Engineer: The target is the flagellar protein FlgN from Phycisphaerales, possibly just one domain of it: MSAVTQQHTQRLEDILRGLMAEHETLIELTSKHREALRASDATEMSRIAARRSAVNARIVELDRQRAELVSELAQALDMQGAGMTVRALIAAIGGQPAKQLSSLAEKLRQLIEKARIEQAALRDATAAVAGHLGGVLTQVVRTCSVGQTYNARGKMAPGTAMPAAMDLRH

The starting binder is a nanobody, numbered sequentially along its chain: QVQLAESGGGLVQPGGSLRLSCSASGGTYGIDTMGWYRQAPGKQRELVASIATYDSSYTNYADSVKGRFTISRDNVEKRVYLEMNNLKPEDTAVYYCNAKSRSSSYWGQGTQVTVSS

Structure prediction before any mutation:
Amino acid sequence: MSAVTQQHTQRLEDILRGLMAEHETLIELTSKHREALRASDATEMSRIAARRSAVNARIVELDRQRAELVSELAQALDMQGAGMTVRALIAAIGGQPAKQLSSLAEKLRQLIEKARIEQAALRDATAAVAGHLGGVLTQVVRTCSVGQTYNARGKMAPGTAMPAAMDLRH
Amino acid sequence: QVQLAESGGGLVQPGGSLRLSCSASGGTYGIDTMGWYRQAPGKQRELVASIATYDSSYTNYADSVKGRFTISRDNVEKRVYLEMNNLKPEDTAVYYCNAKSRSSSYWGQGTQVTVSS
Repeated sequence: MSAVTQQHTQRLEDILRGLMAEHETLIELTSKHREALRASDATEMSRIAARRSAVNARIVELDRQRAELVSELAQALDMQGAGMTVRALIAAIGGQPAKQLSSLAEKLRQLIEKARIEQAALRDATAAVAGHLGGVLTQVVRTCSVGQTYNARGKMAPGTAMPAAMDLRH
Repeated sequence: QVQLAESGGGLVQPGGSLRLSCSASGGTYGIDTMGWYRQAPGKQRELVASIATYDSSYTNYADSVKGRFTISRDNVEKRVYLEMNNLKPEDTAVYYCNAKSRSSSYWGQGTQVTVSS
């Protein structure tokens, strides 16, 4: 494996591990948000929402770096063009590095799906609280959920935007 | 720069329990492993336990502590814990928190654990 390809491979592993760590943090924060909601702890909900926003910003930046690195690697391997995917790049790398990257990518995919599921559960819990309190407090409860990262369709939602982590087309 | 601060050390009787805590601050980007090392007087520093920041199932323990010590982490608070049970006099040492990236290793100042009758 060339020195250039080895550098790109190591950088990609580091980015994938970073994305995995941030998604684990996001899942933990989303669970804590649901707990604060059940306890009607507005101060804690606000604190958690700010932390979720910071995690989302780091995910966006890591995703930008991943997309840039994937483009650089595709150019280094002469694999530019329509239909190029991260899976195709990993396959072209081959060997143990490809096995490691595939393992990290699959674990990251699972974490993104879990984060999506956990955020959907938070949205449902928020709606249930709004229904219980009636219409008078609906606006207040909805603002507590403004930090949603993934929508129910698995795509980035407007507002406090989720980074493009679910968009692996790069 | 990552800064590490340990707490929870102290004097405990044999068979007792103690929980160490380490908080990380500063730029923790790129840290993929955190853990605990210990150094007894006149001995080399040795790994006690480590855990991956990206996958909590990736843990490693020294043989001498397996089944007695448990490492865990809290990514939200950027902390790592060492739950120490059934402590023995041989566990007496300064315990150091450690954080590693591909290129760098960071250490806390250490916390004394003493297991004595």

Where does it sit?

Analyst: On a helical, heavily charged surface. The binder's CDRs face target residues Q10 through E24, with outlying contacts to L62 and K107, while binder framework residues 73 to 77 reach from the target's E24 to K32 and across to R51. Every structure and effect here comes from a model's assessment of the interface, with nothing measured.

Engineer: The baseline is the best design so far. I claim A52L and the baseline bind about equally. True or false?

Analyst: False; the variant is predicted to bind worse. Neither side chain at this CDR2 position makes steady contact with the target, but the binder's V76 loses a backbone hydrogen bond to target E28. The larger leucine may disturb the pose indirectly.

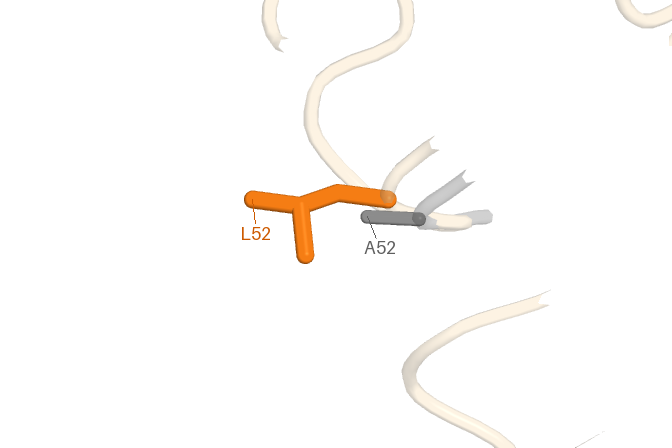
A52L, with no target residue near enough to draw; close-ups show old side chains in gray, new ones in orange and target residues in blue. These views use one predicted model apiece and draw its polar contacts as dashes; some don't hold up in repeat predictions, and the text doesn't count them.

Engineer: Would ordering Y54R give me a better binder?

Analyst: No, a far worse one, by the prediction. In CDR2, Y54 rests against the target's R17, M20 and A21, and with arginine the model cannot place the binder reliably. A flat ring probably suits that patch better than a flexible positive charge beside R17.

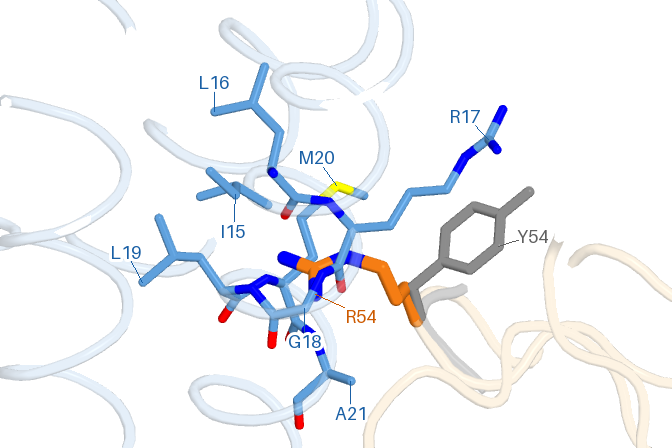
Y54R laid onto the earlier pose, near target R17, M20 and A21.

Engineer: Is Y58V enhancing, neutral or detrimental for affinity?

Analyst: Enhancing, as modelled, so it becomes the baseline. This CDR2 tyrosine only grazes target K107, and valine has no lasting contact. The contacts don't explain the gain.

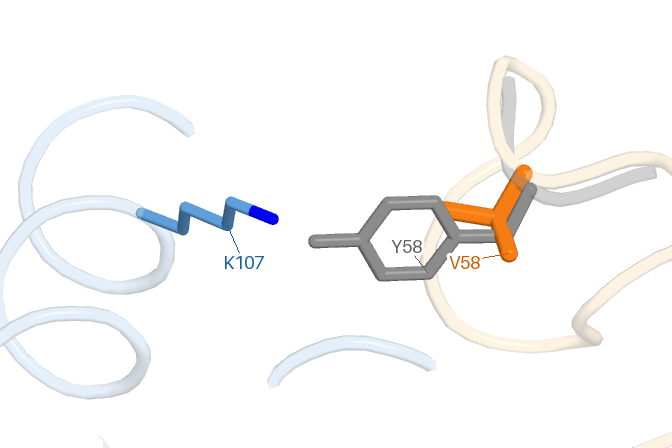
Y58V with target K107.

Engineer: True or false: D32E binds about as well as the new baseline.

Analyst: True, in the prediction, and the baseline stays. D32 in CDR1 forms a salt bridge with target R17. The longer glutamate gives that up and sits near the like-charged target D14, while the binder's R102 loses a hydrogen bond to the target's Q10 backbone. Neither bond appears essential.

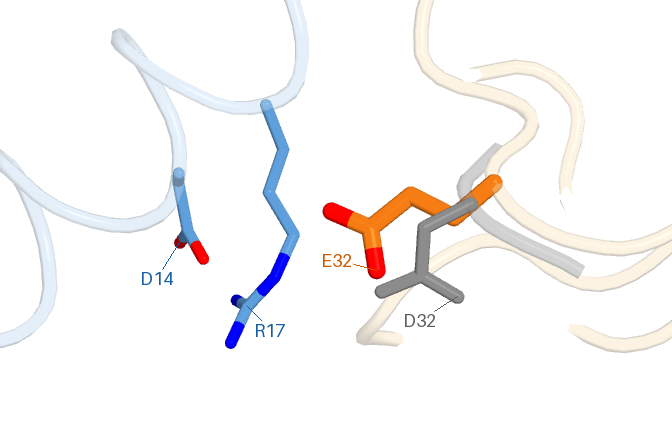
D32E with target D14 and R17.

Engineer: Would Y29E be a better binder to order?

Analyst: No, it is expected to be worse. Y29 in CDR1 lies against target L62, whereas glutamate merely brushes target R58. The binder's D32 also loses its bridge to R17. A charged side chain is probably a poor replacement for a ring beside leucine.

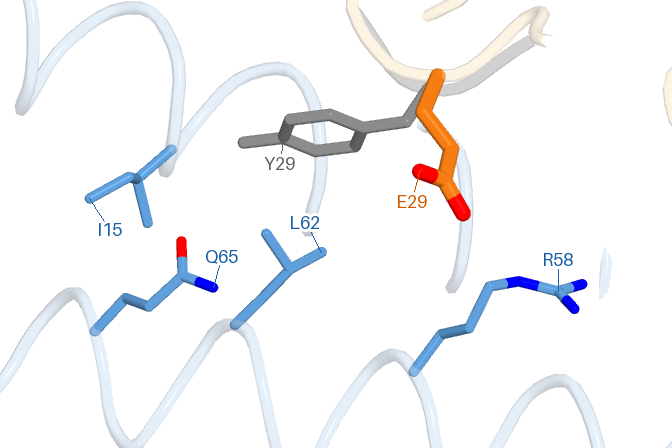
Y29E with target I15, R58, L62 and Q65.

Engineer: How would you classify R102W?

Analyst: Strongly detrimental to predicted affinity. R102 in CDR3 bridges to the target's E13 and D14, lies against Q10 and hydrogen-bonds to its backbone, despite the like-charged R17 nearby. Tryptophan cannot form those salt bridges, and no dependable pose emerges.

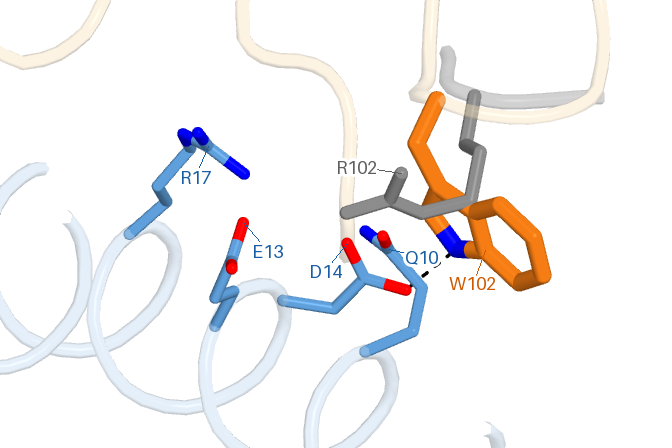
R102W with target Q10, E13, D14 and R17.

Engineer: My claim for this round is that R102K and the baseline bind about equally.

Analyst: False; its computed binding is far worse. Lysine touches and bridges to target D14 but loses E13 and Q10, and the binder's D32 loses its bridge to R17. Charge alone seems insufficient. Arginine's longer reach and broad guanidinium group probably let it engage several partners at once.

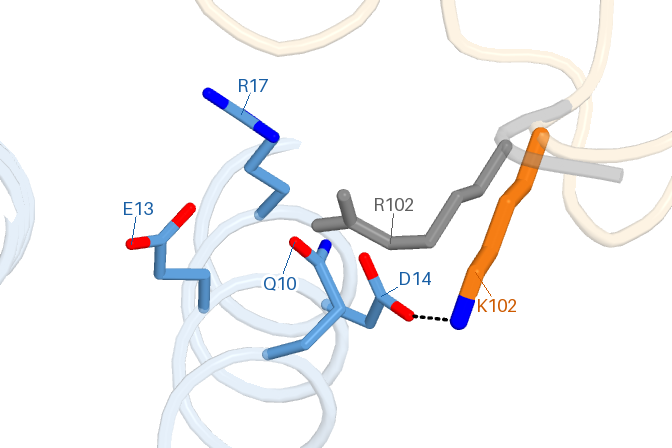
R102K with target Q10, E13, D14 and R17.

Engineer: Would ordering Y29V+T53Q improve on what I have?

Analyst: No, the model expects a much poorer binder. In the baseline, Y29 meets target L62, and T53 in CDR2 skims target A21. The variant has no trustworthy pose. Losing the ring or lengthening residue 53 could be responsible, and this round cannot separate them.

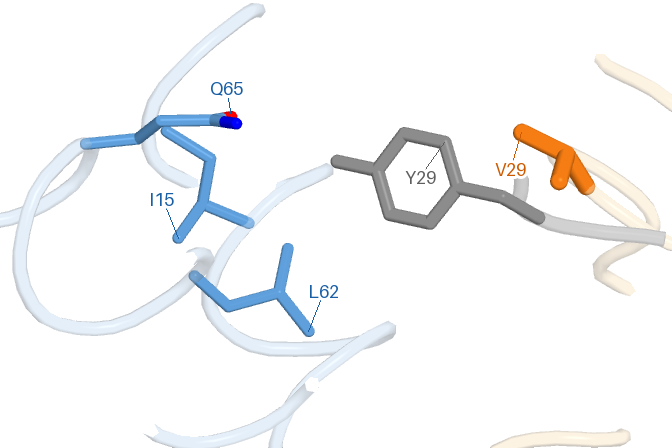
The Y29V substitution of the pair, with target I15, L62 and Q65.

Engineer: Enhancing, neutral or detrimental for Y54N+R102I?

Analyst: Heavily detrimental, as predicted. The pair removes both the ring against target R17, M20 and A21 and the charge that meets E13 and D14. The model finds no convincing placement, and either loss might be enough.

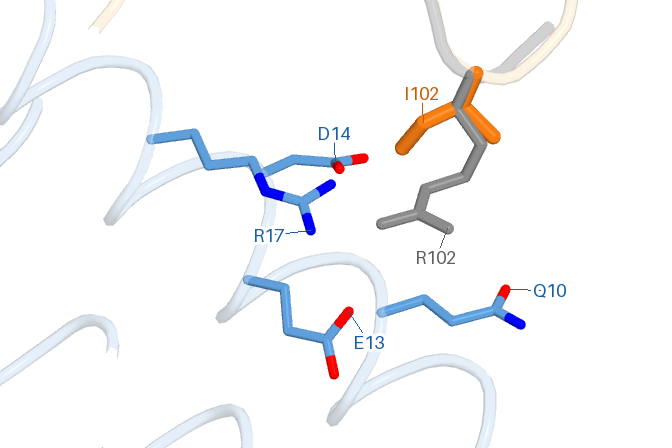
The R102I substitution of the pair, laid onto the earlier pose near target Q10, E13, D14 and R17.

Engineer: Claim: M34V+S56R binds about the same as the baseline.

Analyst: False; it is predicted to bind better, and both substitutions carry forward. In CDR2, S56 hardly reaches target E24, while arginine forms a salt bridge with it. The binder's Y54 also gains contact with target L104. Position 34 in CDR1 has no steady contact either way. The new charge pair is a plausible cause, but neither substitution is tested alone.

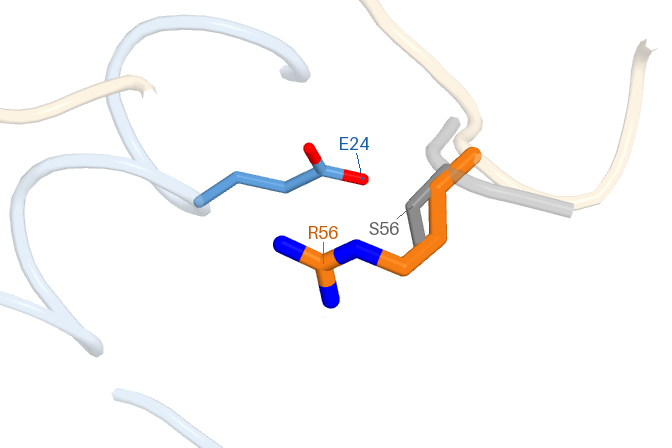
The S56R substitution of the pair, with target E24.

Engineer: Should I order Y29I+R102N for a better binder?

Analyst: No, the prediction is far worse. Isoleucine loses the contact Y29 has with target L62. Asparagine keeps only a hydrogen bond to target D14 in place of arginine's network. The binder's Y54 also leaves L104, and its D55 comes near the like-charged target E24. The blame cannot be divided between the two substitutions.

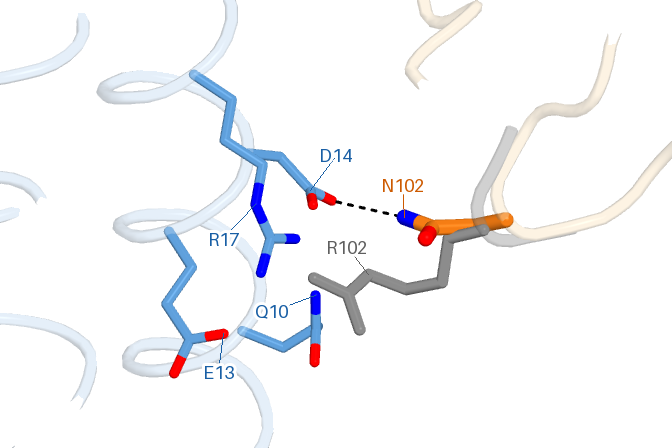
The R102N substitution of the pair, with target Q10, E13, D14 and R17.

Engineer: Which class does Y54S+R56Y fall into?

Analyst: Detrimental, with a large computed drop and no reliable pose. Serine is too small to cover target R17, M20 and L104 as Y54 does, and tyrosine cannot replace the salt bridge from R56 to target E24. Both losses may contribute.

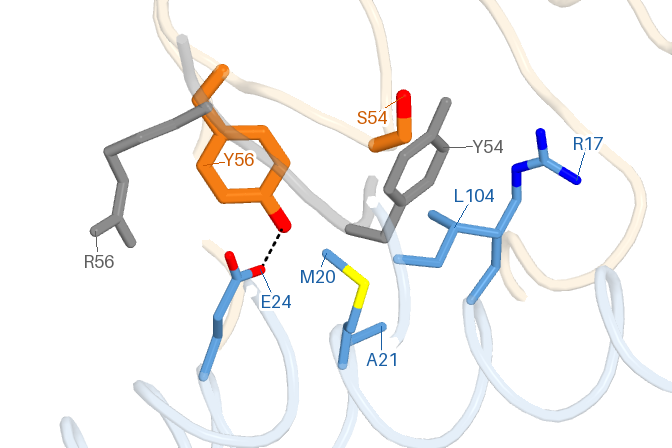
Y54S+R56Y with target R17, M20, A21, E24 and L104.

Engineer: T53Y and the baseline bind about equally. True or false?

Analyst: False; modelled binding is far worse. Threonine lightly touches target A21 and E24, and tyrosine presses against A21. But the binder's Y54 loses L104, and its D55 moves close to target E24. The added bulk may shift the neighbouring CDR2 residues.

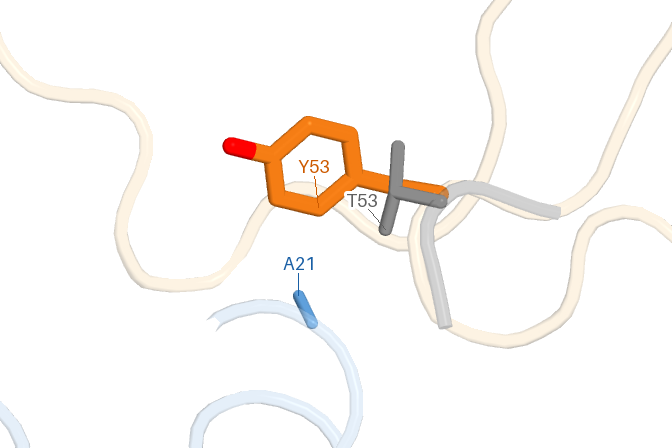
T53Y with target A21.

Engineer: Would ordering R102I on its own get me a better binder?

Analyst: No, a much worse one is expected, with no credible pose. A branched hydrocarbon offers nothing to replace arginine's bonds with target Q10, E13 and D14. On this baseline, the substitution is damaging even with Y54 intact.

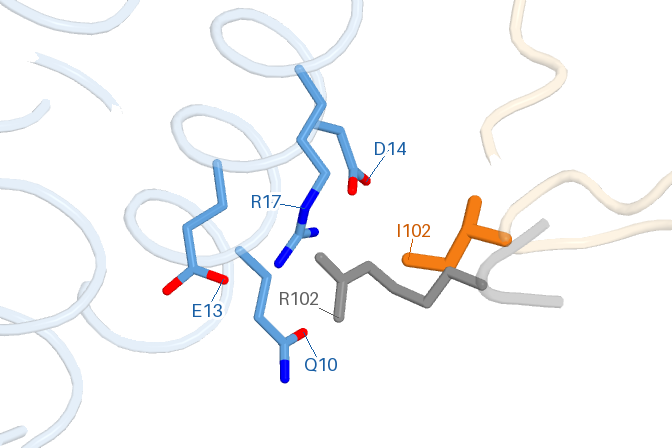
R102I with target Q10, E13, D14 and R17.

Engineer: Classify D32Q: enhancing, neutral or detrimental?

Analyst: Enhancing, by the prediction, and it joins the baseline. The salt bridge to target R17 gives way to a hydrogen bond with target D14 and close contact with R17. The binder's Y54 regains A21, and its R102 settles against D14. Glutamine has glutamate's reach without its charge, which probably lets it bond to D14 where glutamate would be repelled.

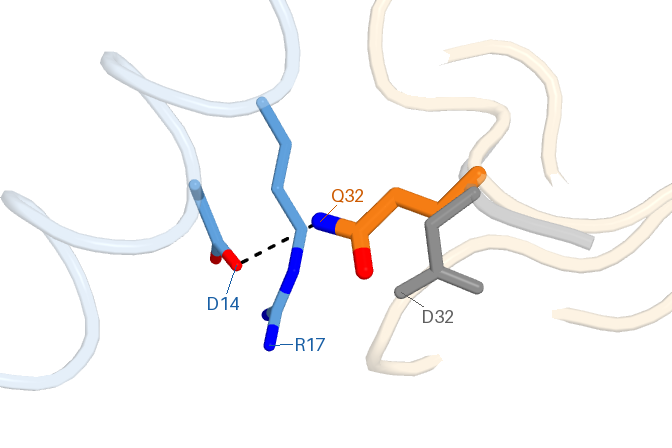
D32Q with target D14 and R17.

Engineer: I claim Y29D+Y54K roughly matches that baseline.

Analyst: False; it is predicted to bind far worse, and its placement is uncertain. By now Y29 only grazes target Q65, while Y54 covers R17, M20, A21 and L104. Lysine near R17 recalls the Y54R result, though aspartate at 29 may also contribute.

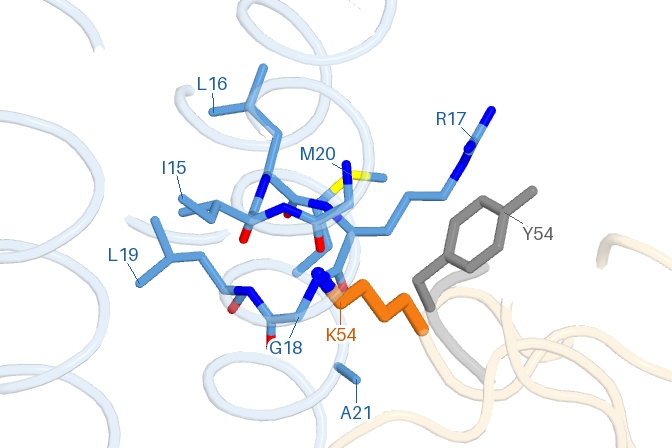
The Y54K substitution of the pair, laid onto the earlier pose near target R17, M20 and A21.

Engineer: Would T53W be worth ordering as a better binder?

Analyst: No, it is modelled as worse. Like threonine, tryptophan only skims target A21 and E24. Meanwhile the binder's Y54 loses A21, its N75 loses a hydrogen bond to E24, and its D55 approaches that same acid. As with tyrosine, a large ring here seems to unsettle other contacts.

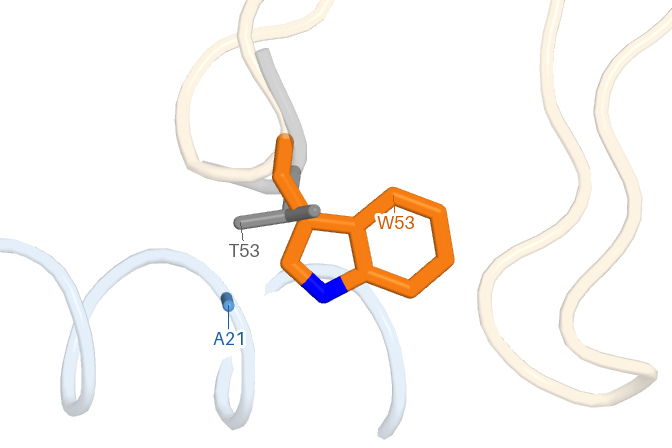
T53W with target A21.

Engineer: Which design comes out best overall?

Analyst: The one carrying D32Q+M34V+S56R+Y58V. It is predicted to bind far better than the start, with a confidently modelled interface: QVQLAESGGGLVQPGGSLRLSCSASGGTYGIQTVGWYRQAPGKQRELVASIATYDRSVTNYADSVKGRFTISRDNVEKRVYLEMNNLKPEDTAVYYCNAKSRSSSYWGQGTQVTVSS

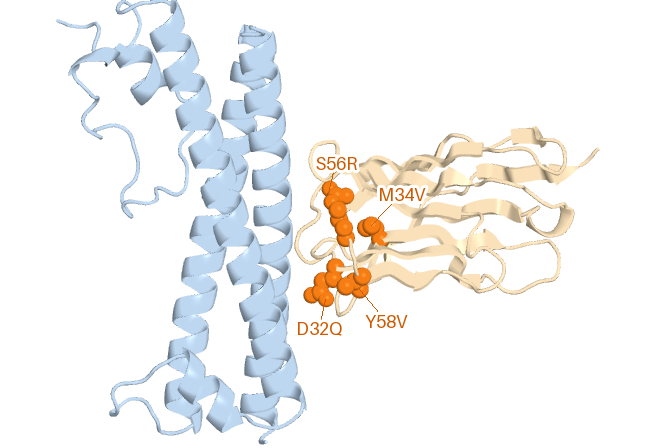
The whole final complex, with the target in pale blue, the binder in pale orange and side chains that differ from the start as orange spheres.

Engineer: So what does this target want from a binder?

Analyst: The predictions favor arginine at binder position 102, spanning target E13 and D14, where even lysine falls far short. They favor tyrosine at 54, lying across R17, M20, A21 and L104, although only arginine is tried there alone. At 32, a neutral amide suits the mixed charges of D14 and R17. Arginine at 56 pairs with E24 and E28 in the final design, but shares its credit with V34. Valine at 58 is favored for reasons the contacts leave open.

The rest of the interface is never varied. The binder's D55, R73 and E77 bridge to target K107, E24 and R51 respectively, while its N75 and V76 lie along the helix from E24 to K32.

The predictions argue against leucine at 52, large rings at 53, a positive charge at 54 and glutamate in place of Y29. They favor keeping Y29, Y54 and R102, with position 53 left small.